Biochemist: The target is the IIA component of a glucose-subfamily phosphotransferase system from Bacillota, possibly just one domain of it: MFNFFKKKEELKNNIVVNDDAIVAIADGQLIDVTTVPDPVFAEKMMGDSVAFTYDGDKVVLCSPANGELSVLFPTGHAFGITTKRGVELLVHCGVNTVEANGDGFTVLSKKQGDSVKAGDPIVEVDLKKLRAKYNMSTMLVVTNANAQTIQFIEPTTVKLGQSIIK

The binder is a nanobody, which starts as: QVQLQESGGGLVQAGGSLRLSCAASGNSFEINLLGWYRQAPGKEREFVAAINRKGLTFYADSVKGRFTISRDNAKNTVYLQMNSLKPEDTAVYYCASYILRYWGQGTQVTVSS

The predicted pose of the binder on its target:
Amino acid sequence: MFNFFKKKEELKNNIVVNDDAIVAIADGQLIDVTTVPDPVFAEKMMGDSVAFTYDGDKVVLCSPANGELSVLFPTGHAFGITTKRGVELLVHCGVNTVEANGDGFTVLSKKQGDSVKAGDPIVEVDLKKLRAKYNMSTMLVVTNANAQTIQFIEPTTVKLGQSIIK
Amino acid sequence: QVQLQESGGGLVQAGGSLRLSCAASGNSFEINLLGWYRQAPGKEREFVAAINRKGLTFYADSVKGRFTISRDNAKNTVYLQMNSLKPEDTAVYYCASYILRYWGQGTQVTVSS
Repeated sequence: MFNFFKKKEELKNNIVVNDDAIVAIADGQLIDVTTVPDPVFAEKMMGDSVAFTYDGDKVVLCSPANGELSVLFPTGHAFGITTKRGVELLVHCGVNTVEANGDGFTVLSKKQGDSVKAGDPIVEVDLKKLRAKYNMSTMLVVTNANAQTIQFIEPTTVKLGQSIIK
Repeated sequence: QVQLQESGGGLVQAGGSLRLSCAASGNSFEINLLGWYRQAPGKEREFVAAINRKGLTFYADSVKGRFTISRDNAKNTVYLQMNSLKPEDTAVYYCASYILRYWGQGTQVTVSS
């Protein structure tokens, strides 16, 4: 008596990490941000950072940490998390995607100012639509380390909620 | 919402100097990386300089050694000191928030030969 079990749903809803953790925001590839074709990100002009790429036609980008959704851009292409330690993190989806003016981005249930846990869904991204015009690498930038030591792991395949710091 | 207000443009002889200012307001992400683009008539907008909240600076090759960007975090103001000006520096200069790709209304700089 064997049921085909749908394994994906349970793992994505049960992420529990400590307040120092910074985690992957979706399943995908963690890559070196210096390969992104935008000097602002590739030269780390806003702070130390990594990038992610994703397969498939859509992705849900989640909070990388426990904290506050301190900024949610109304276009949905970027959001900021302030951790319990005061670390400020920017998630910026795609290159030049502010120009999409929200087309291809769906803000989910969280609102600016809300408390969040690592892995909480923030925005759904229509990658198929947006790839027609934009490089869709997603940048995770430490815009303020708040005197914390943060070192990213080397490029690798990652799963939602996996730690991306050493 | 980010607001950017440029000032300090004008007419100057080649070899002269001008100082541009940009008063900025916004959340900490919007005002983290500020700087300047410029656009001459019939040309695409080009990067000039940027400075982040910690004072790290970035310059286009065409202005290195002649232009200096700085900021006063207490006033949320960014400055562009432009020395050894050339006629090809003639453009509208826009203060920019690079995270949002927003820029202000611009200030005209005209360098006469």

Where do they meet?

Structural biologist: All the structures and binding effects here come from prediction, not from laboratory measurement. I number each chain sequentially, without an antibody scheme. The nanobody's three binding loops, CDR1 to CDR3, cover a largely hydrophobic site. The target contributes helical Val40 and Phe41, loop residues Met45, Met46 and Phe73, and strand residues including Val71, Gly80, Leu89 and Leu90. Its polar groups include Glu88, His92, Asn96 and Thr143.

Biochemist: Is swapping the binder's leucine 33 to proline, in CDR1, expected to increase affinity?

Structural biologist: No; a large decrease is expected. Leucine rests against the target's Val40, Met45 and Met46, and so does proline, so the contacts alone don't explain it. Proline is shorter and constrains the backbone, which may spoil the fit.

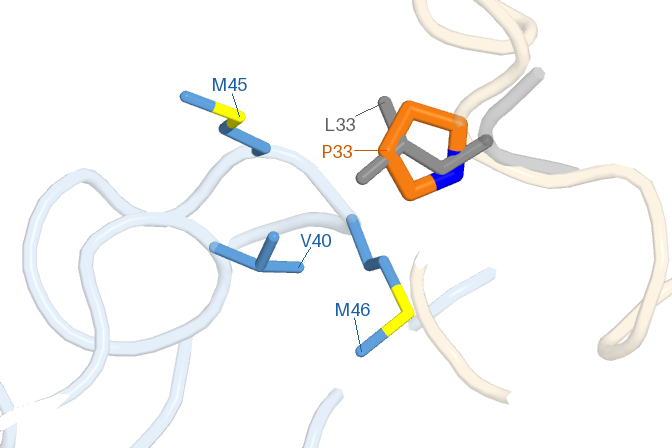
Leucine 33 to proline beside the target's Val40, Met45 and Met46, with the old side chain gray, the new one orange and target residues blue. Only one of the repeated predictions is pictured each time, with dashes for its possible hydrogen bonds; a bond that most other predictions lack is treated as absent in the text.

Biochemist: Does serine 28 to isoleucine, also in CDR1, leave affinity intact?

Structural biologist: Predicted affinity actually increases, and this variant becomes the running best. Serine only grazes the target's Glu88, while isoleucine brushes both Glu88 and Val71. A larger, nonpolar side chain plausibly helps cover that valine, though such light contact makes the explanation tentative.

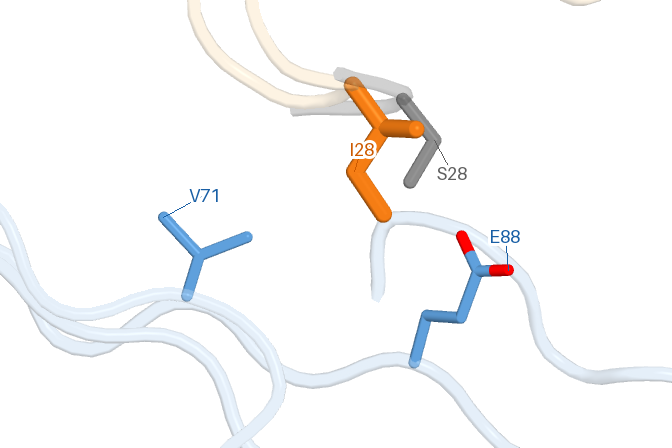
Serine 28 to isoleucine, with the target's Val71 and Glu88.

Biochemist: Would leucine 33 to isoleucine be worth keeping for binding purposes?

Structural biologist: No, predicted binding declines sharply. Isoleucine keeps the target's Met45 and Met46 but loses leucine's contact with Val40. The two are equally large, but isoleucine branches closer to the backbone, so shape seems to matter here as well as hydrophobicity.

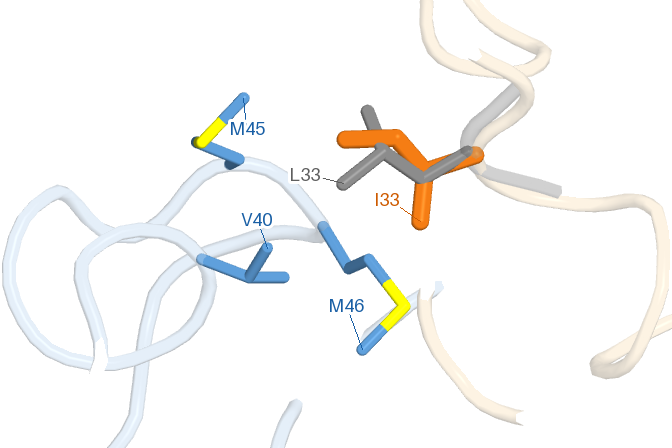
Leucine 33 to isoleucine, with the target's Val40, Met45 and Met46.

Biochemist: With phenylalanine 29 to tryptophan in CDR1, does the nanobody bind more tightly than the running best?

Structural biologist: No, about as tightly in the model, so phenylalanine stays. It lies against the target's Val71, Phe73, Gly80, Leu89, Leu90 and Thr143. Tryptophan keeps all but Thr143 and adds Ser70 and Glu88. Glycine has no side chain, which probably leaves room for either flat ring system.

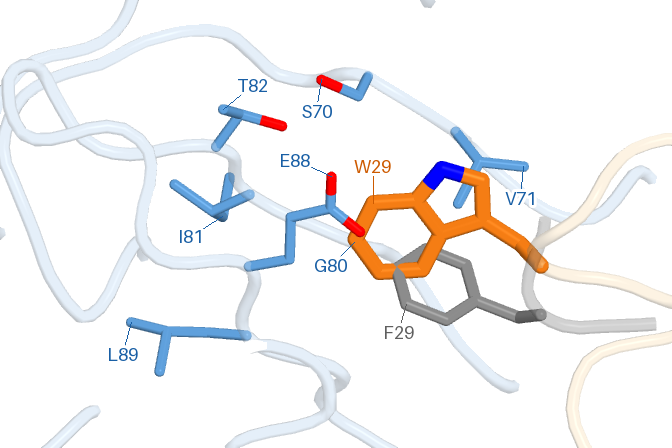
Phenylalanine 29 to tryptophan, with the target's Ser70, Val71, Gly80, Ile81, Thr82, Glu88 and Leu89.

Biochemist: In CDR3, is isoleucine 99 to leucine expected to increase affinity?

Structural biologist: Yes, an increase is expected, and the swap joins Ile28 in the running best. Both side chains touch the target's Phe41 and Met46, but leucine trades a contact with His92 for one with Leu90. Its different branching appears to give it more thoroughly hydrophobic surroundings.

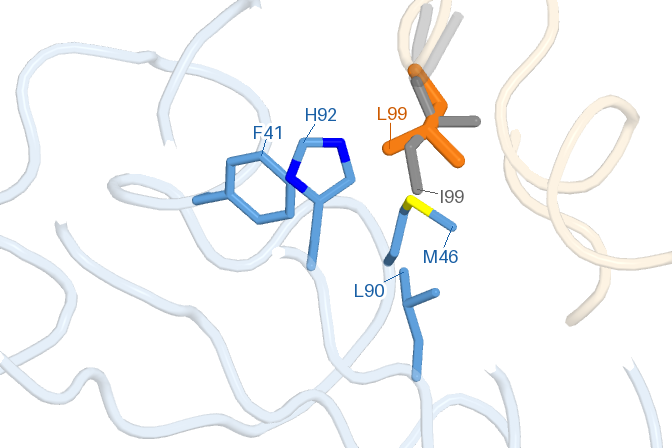
Isoleucine 99 to leucine, with the target's Phe41, Met46, Leu90 and His92.

Biochemist: Next door, does tyrosine 98 to leucine leave affinity intact?

Structural biologist: It actually raises the predicted affinity, so Leu98 is carried forward too. In the design it is made from, tyrosine only skims the target's Val40, whereas leucine settles against it. An aliphatic side chain may fit that small helical residue more closely than a rigid ring can.

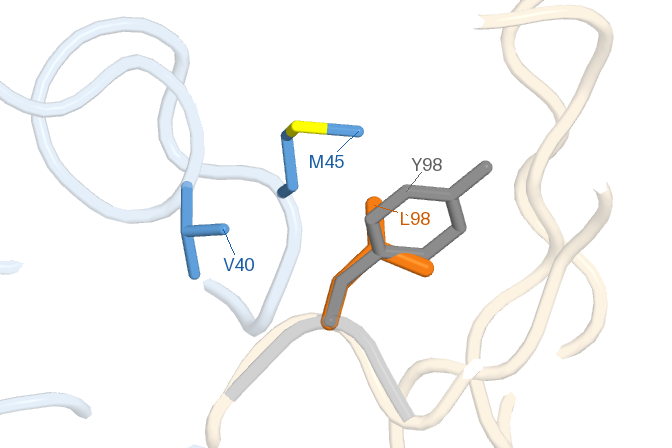
Tyrosine 98 to leucine, with the target's Val40 and Met45.

Biochemist: Would phenylalanine 29 to serine be worth adopting?

Structural biologist: No, modelled binding falls steeply. Of the ring's target partners, serine retains only Phe73, giving up Val71, Gly80, Leu89, Leu90 and Thr143. The binder's Asn27 also loses Val71. A small polar group presumably leaves uncovered a hydrophobic patch that either aromatic residue can fill.

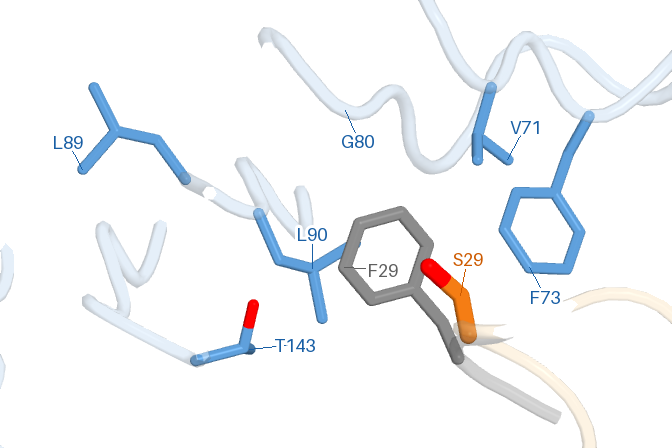
Phenylalanine 29 to serine, with the target's Val71, Phe73, Gly80, Leu89, Leu90 and Thr143.

Biochemist: Does the variant with asparagine 32 to phenylalanine, in CDR1, bind more tightly than the running best?

Structural biologist: No, it is predicted to bind about as tightly, and asparagine stays. Both touch the target's Met46, and the ring also reaches Thr143. Meanwhile the binder's Leu98 loses its contact with Val40, so a local gain may be offset elsewhere.

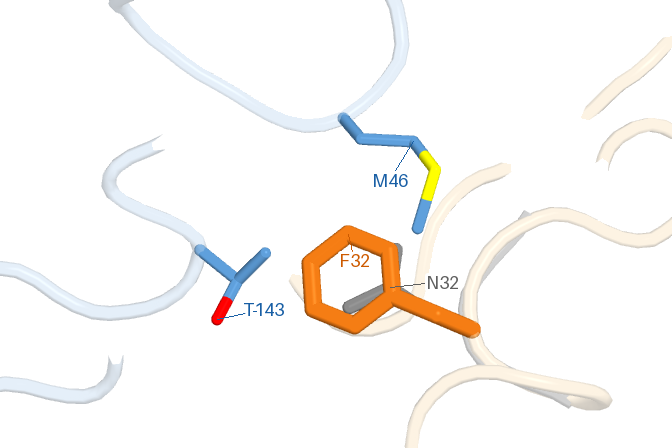
Asparagine 32 to phenylalanine, with the target's Met46 and Thr143.

Biochemist: Is arginine 53 to tyrosine, in CDR2, expected to increase affinity?

Structural biologist: No; essentially no change is expected, so arginine remains. It forms a salt bridge with the target's Glu88, while tyrosine finds no consistent partner. The bridge apparently adds little, perhaps because pairing charges at a protein surface barely repays the cost of taking them from water.

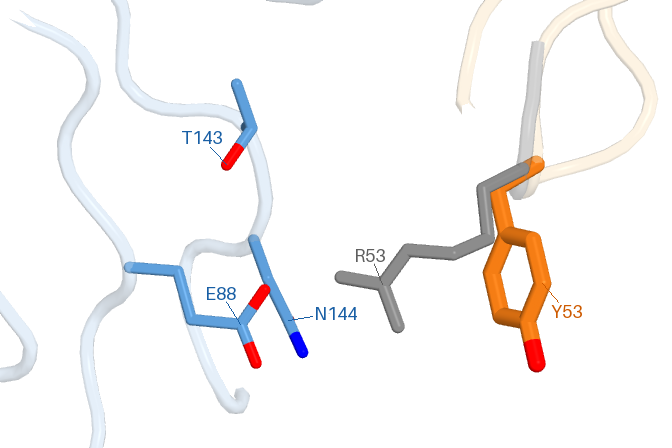
Arginine 53 to tyrosine, with the target's Glu88, Thr143 and Asn144.

Biochemist: Does arginine 101 to threonine, in CDR3, leave affinity intact?

Structural biologist: Yes, computed affinity is intact, though with no clear gain the swap isn't adopted. Arginine leans against the target's Asn96, and threonine hydrogen-bonds to it instead. Either contact seems adequate, which suggests that a positive charge isn't required here.

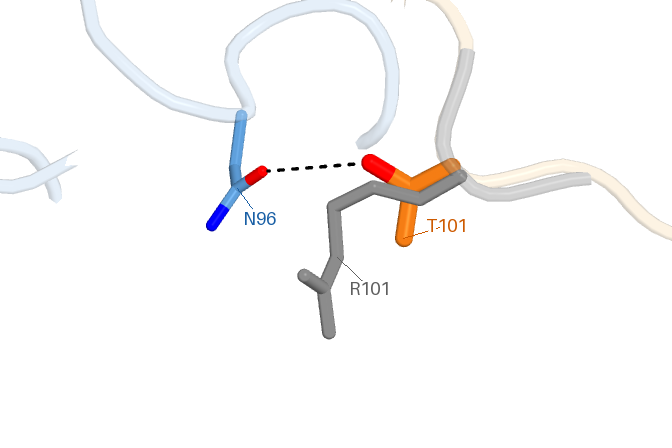
Arginine 101 to threonine, with the target's Asn96.

Biochemist: If leucine 99 to arginine were adopted, would it be worth keeping?

Structural biologist: No, binding is predicted to decline greatly. Arginine keeps the target's Met46, reaches Phe73 and hydrogen-bonds to His92, but gives up Phe41 and Leu90. The binder's Leu98 also comes away from Val40. The hydrogen bond probably cannot pay for lost packing and a charge placed among nonpolar residues.

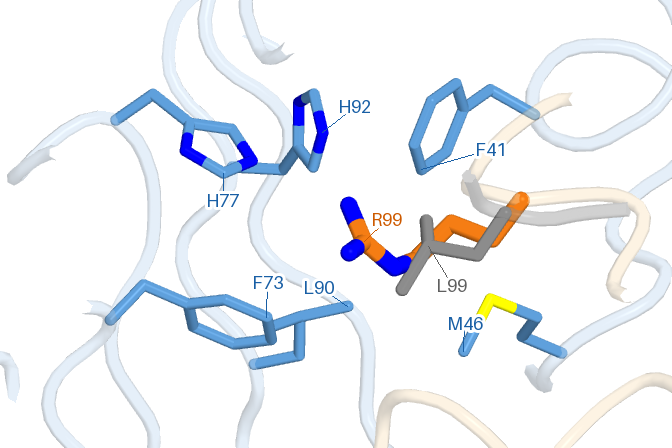
Leucine 99 to arginine, with the target's Phe41, Met46, Phe73, His77, Leu90 and His92.

Biochemist: Does the isoleucine 28 to leucine variant bind more tightly than the running best?

Structural biologist: No, the prediction is about level, and isoleucine stays. In the running best, Ile28 now sits properly against the target's Val71. Leucine does likewise, although the binder's Asn27 loses its own contact with that valine. This position seems to reward nonpolar bulk without being particular about branching.

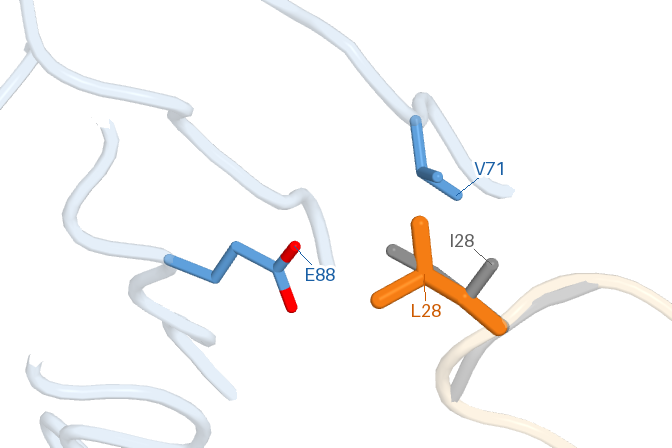
Isoleucine 28 to leucine, with the target's Val71 and Glu88.

Biochemist: Is leucine 33 to tyrosine expected to increase affinity?

Structural biologist: No; a large drop is expected. Tyrosine still touches the target's Met46, hydrogen-bonds to its backbone and reaches Thr143, but loses Val40 and Met45. Elsewhere, the binder's Leu100 gains a contact with Phe73, while its Asn27 loses Val71 and its Phe29 loses Leu89 and Thr143. The bulky ring may push CDR1 out of place. Together with proline and isoleucine, it suggests a spot closely matched to leucine's shape.

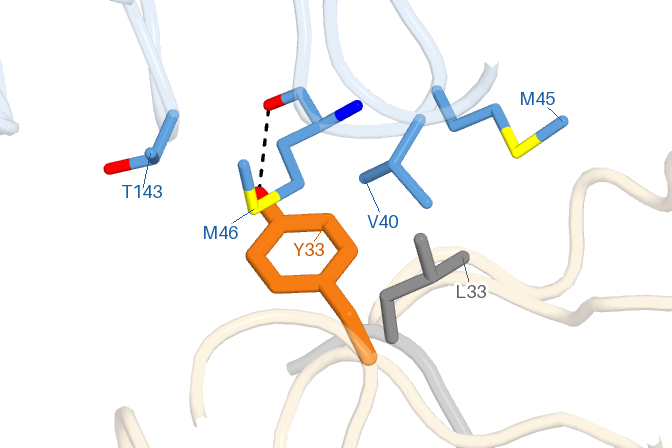
Leucine 33 to tyrosine, with the target's Val40, Met45, Met46 and Thr143.

Biochemist: Does leucine 98 to methionine leave affinity intact?

Structural biologist: Yes, in the model it is about the same, so leucine is retained. Methionine keeps the contact with the target's Val40 and extends to Met45. The extra reach brings no evident benefit, suggesting that a good fit against Val40 is what counts.

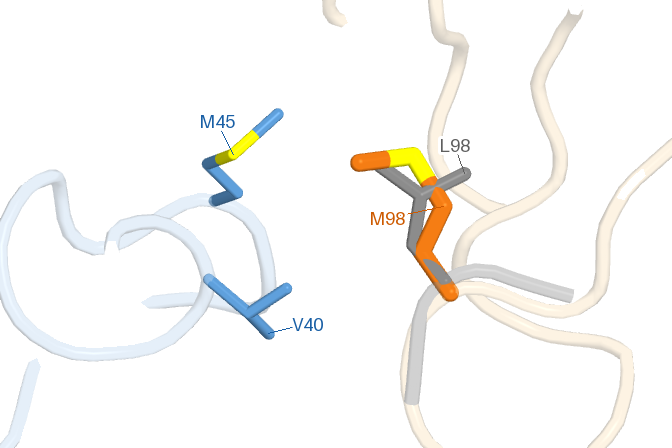
Leucine 98 to methionine, with the target's Val40 and Met45.

Biochemist: Would leucine 98 to tryptophan be worth keeping?

Structural biologist: No, predicted binding declines. Where leucine nestles against the target's Val40, tryptophan makes only glancing contact, much as tyrosine does. Both large aromatics seem to sit awkwardly in a place that suits leucine and methionine.

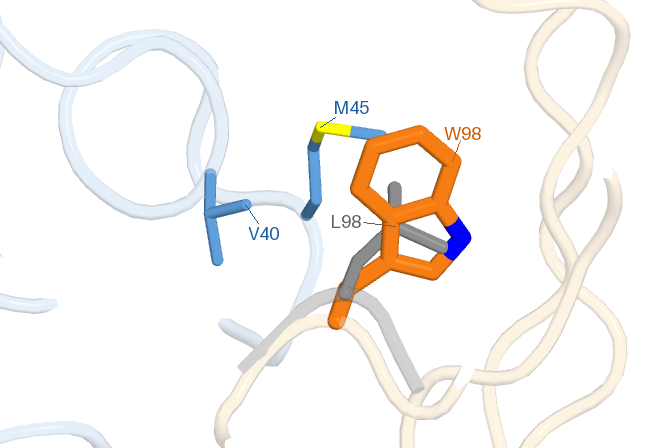
Leucine 98 to tryptophan, with the target's Val40 and Met45.

Biochemist: Does the arginine 53 to serine variant bind more tightly than the running best?

Structural biologist: No, it is computed to bind about equally, and the running best stands. The salt bridge to the target's Glu88 disappears, and serine makes no lasting contact in its place. Since a small residue and a large one both drop the bridge without evident cost, it looks dispensable.

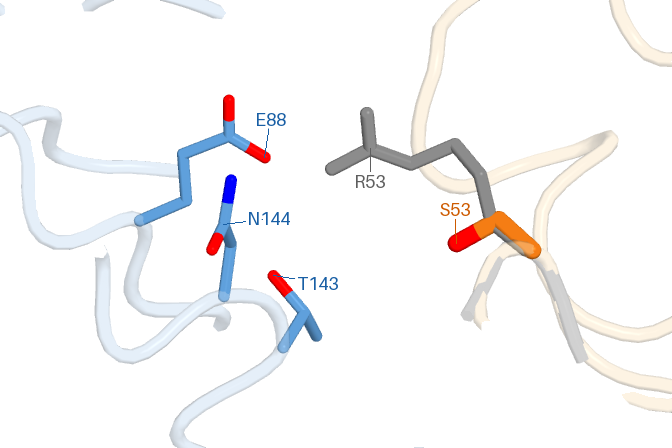
Arginine 53 to serine, with the target's Glu88, Thr143 and Asn144.

Biochemist: Which design is best overall?

Structural biologist: The one combining serine 28 to isoleucine, isoleucine 99 to leucine and tyrosine 98 to leucine. It is predicted to bind far better than the starting nanobody, and its interface is modelled with confidence. Its sequence is: QVQLQESGGGLVQAGGSLRLSCAASGNIFEINLLGWYRQAPGKEREFVAAINRKGLTFYADSVKGRFTISRDNAKNTVYLQMNSLKPEDTAVYYCASLLLRYWGQGTQVTVSS

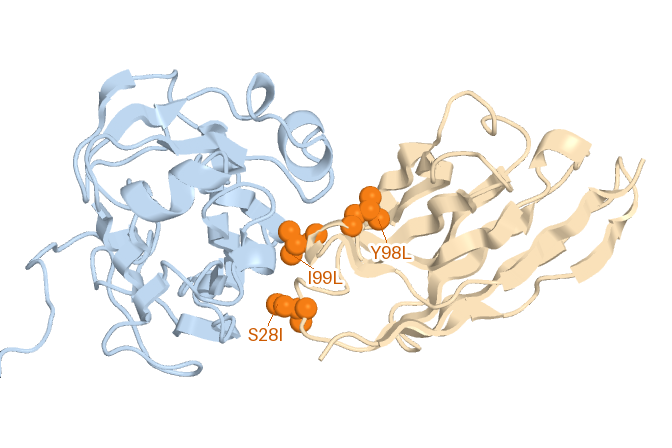
The whole final complex, with the target pale blue, the binder pale orange and side chains that differ from the start as orange spheres.

Biochemist: So what does this target want from a binder?

Structural biologist: The predictions favor well-fitted hydrophobic side chains, above all at binder positions 29, 33 and 99. They favor an aromatic at 29, phenylalanine or tryptophan, over the target's patch around Val71, Gly80 and Leu90. At 33 they favor leucine, spanning Val40, Met45 and Met46, and at 99 leucine again, against Phe41, Met46 and Leu90. Support comes from isoleucine or leucine at 28, beside the target's Val71, and leucine or methionine at 98, against its Val40.

Binder positions 32, 53 and 101 tolerate the swaps tried, with no predicted gain. The binder's Asn52, hydrogen-bonded to the backbone of the target's Met45, and Phe58, resting on that methionine, are untested. The predictions argue against serine at 29, against proline, isoleucine or tyrosine at 33, against large aromatics at 98 and against arginine at 99. In these models, a new hydrogen bond does not make up for lost hydrophobic fit.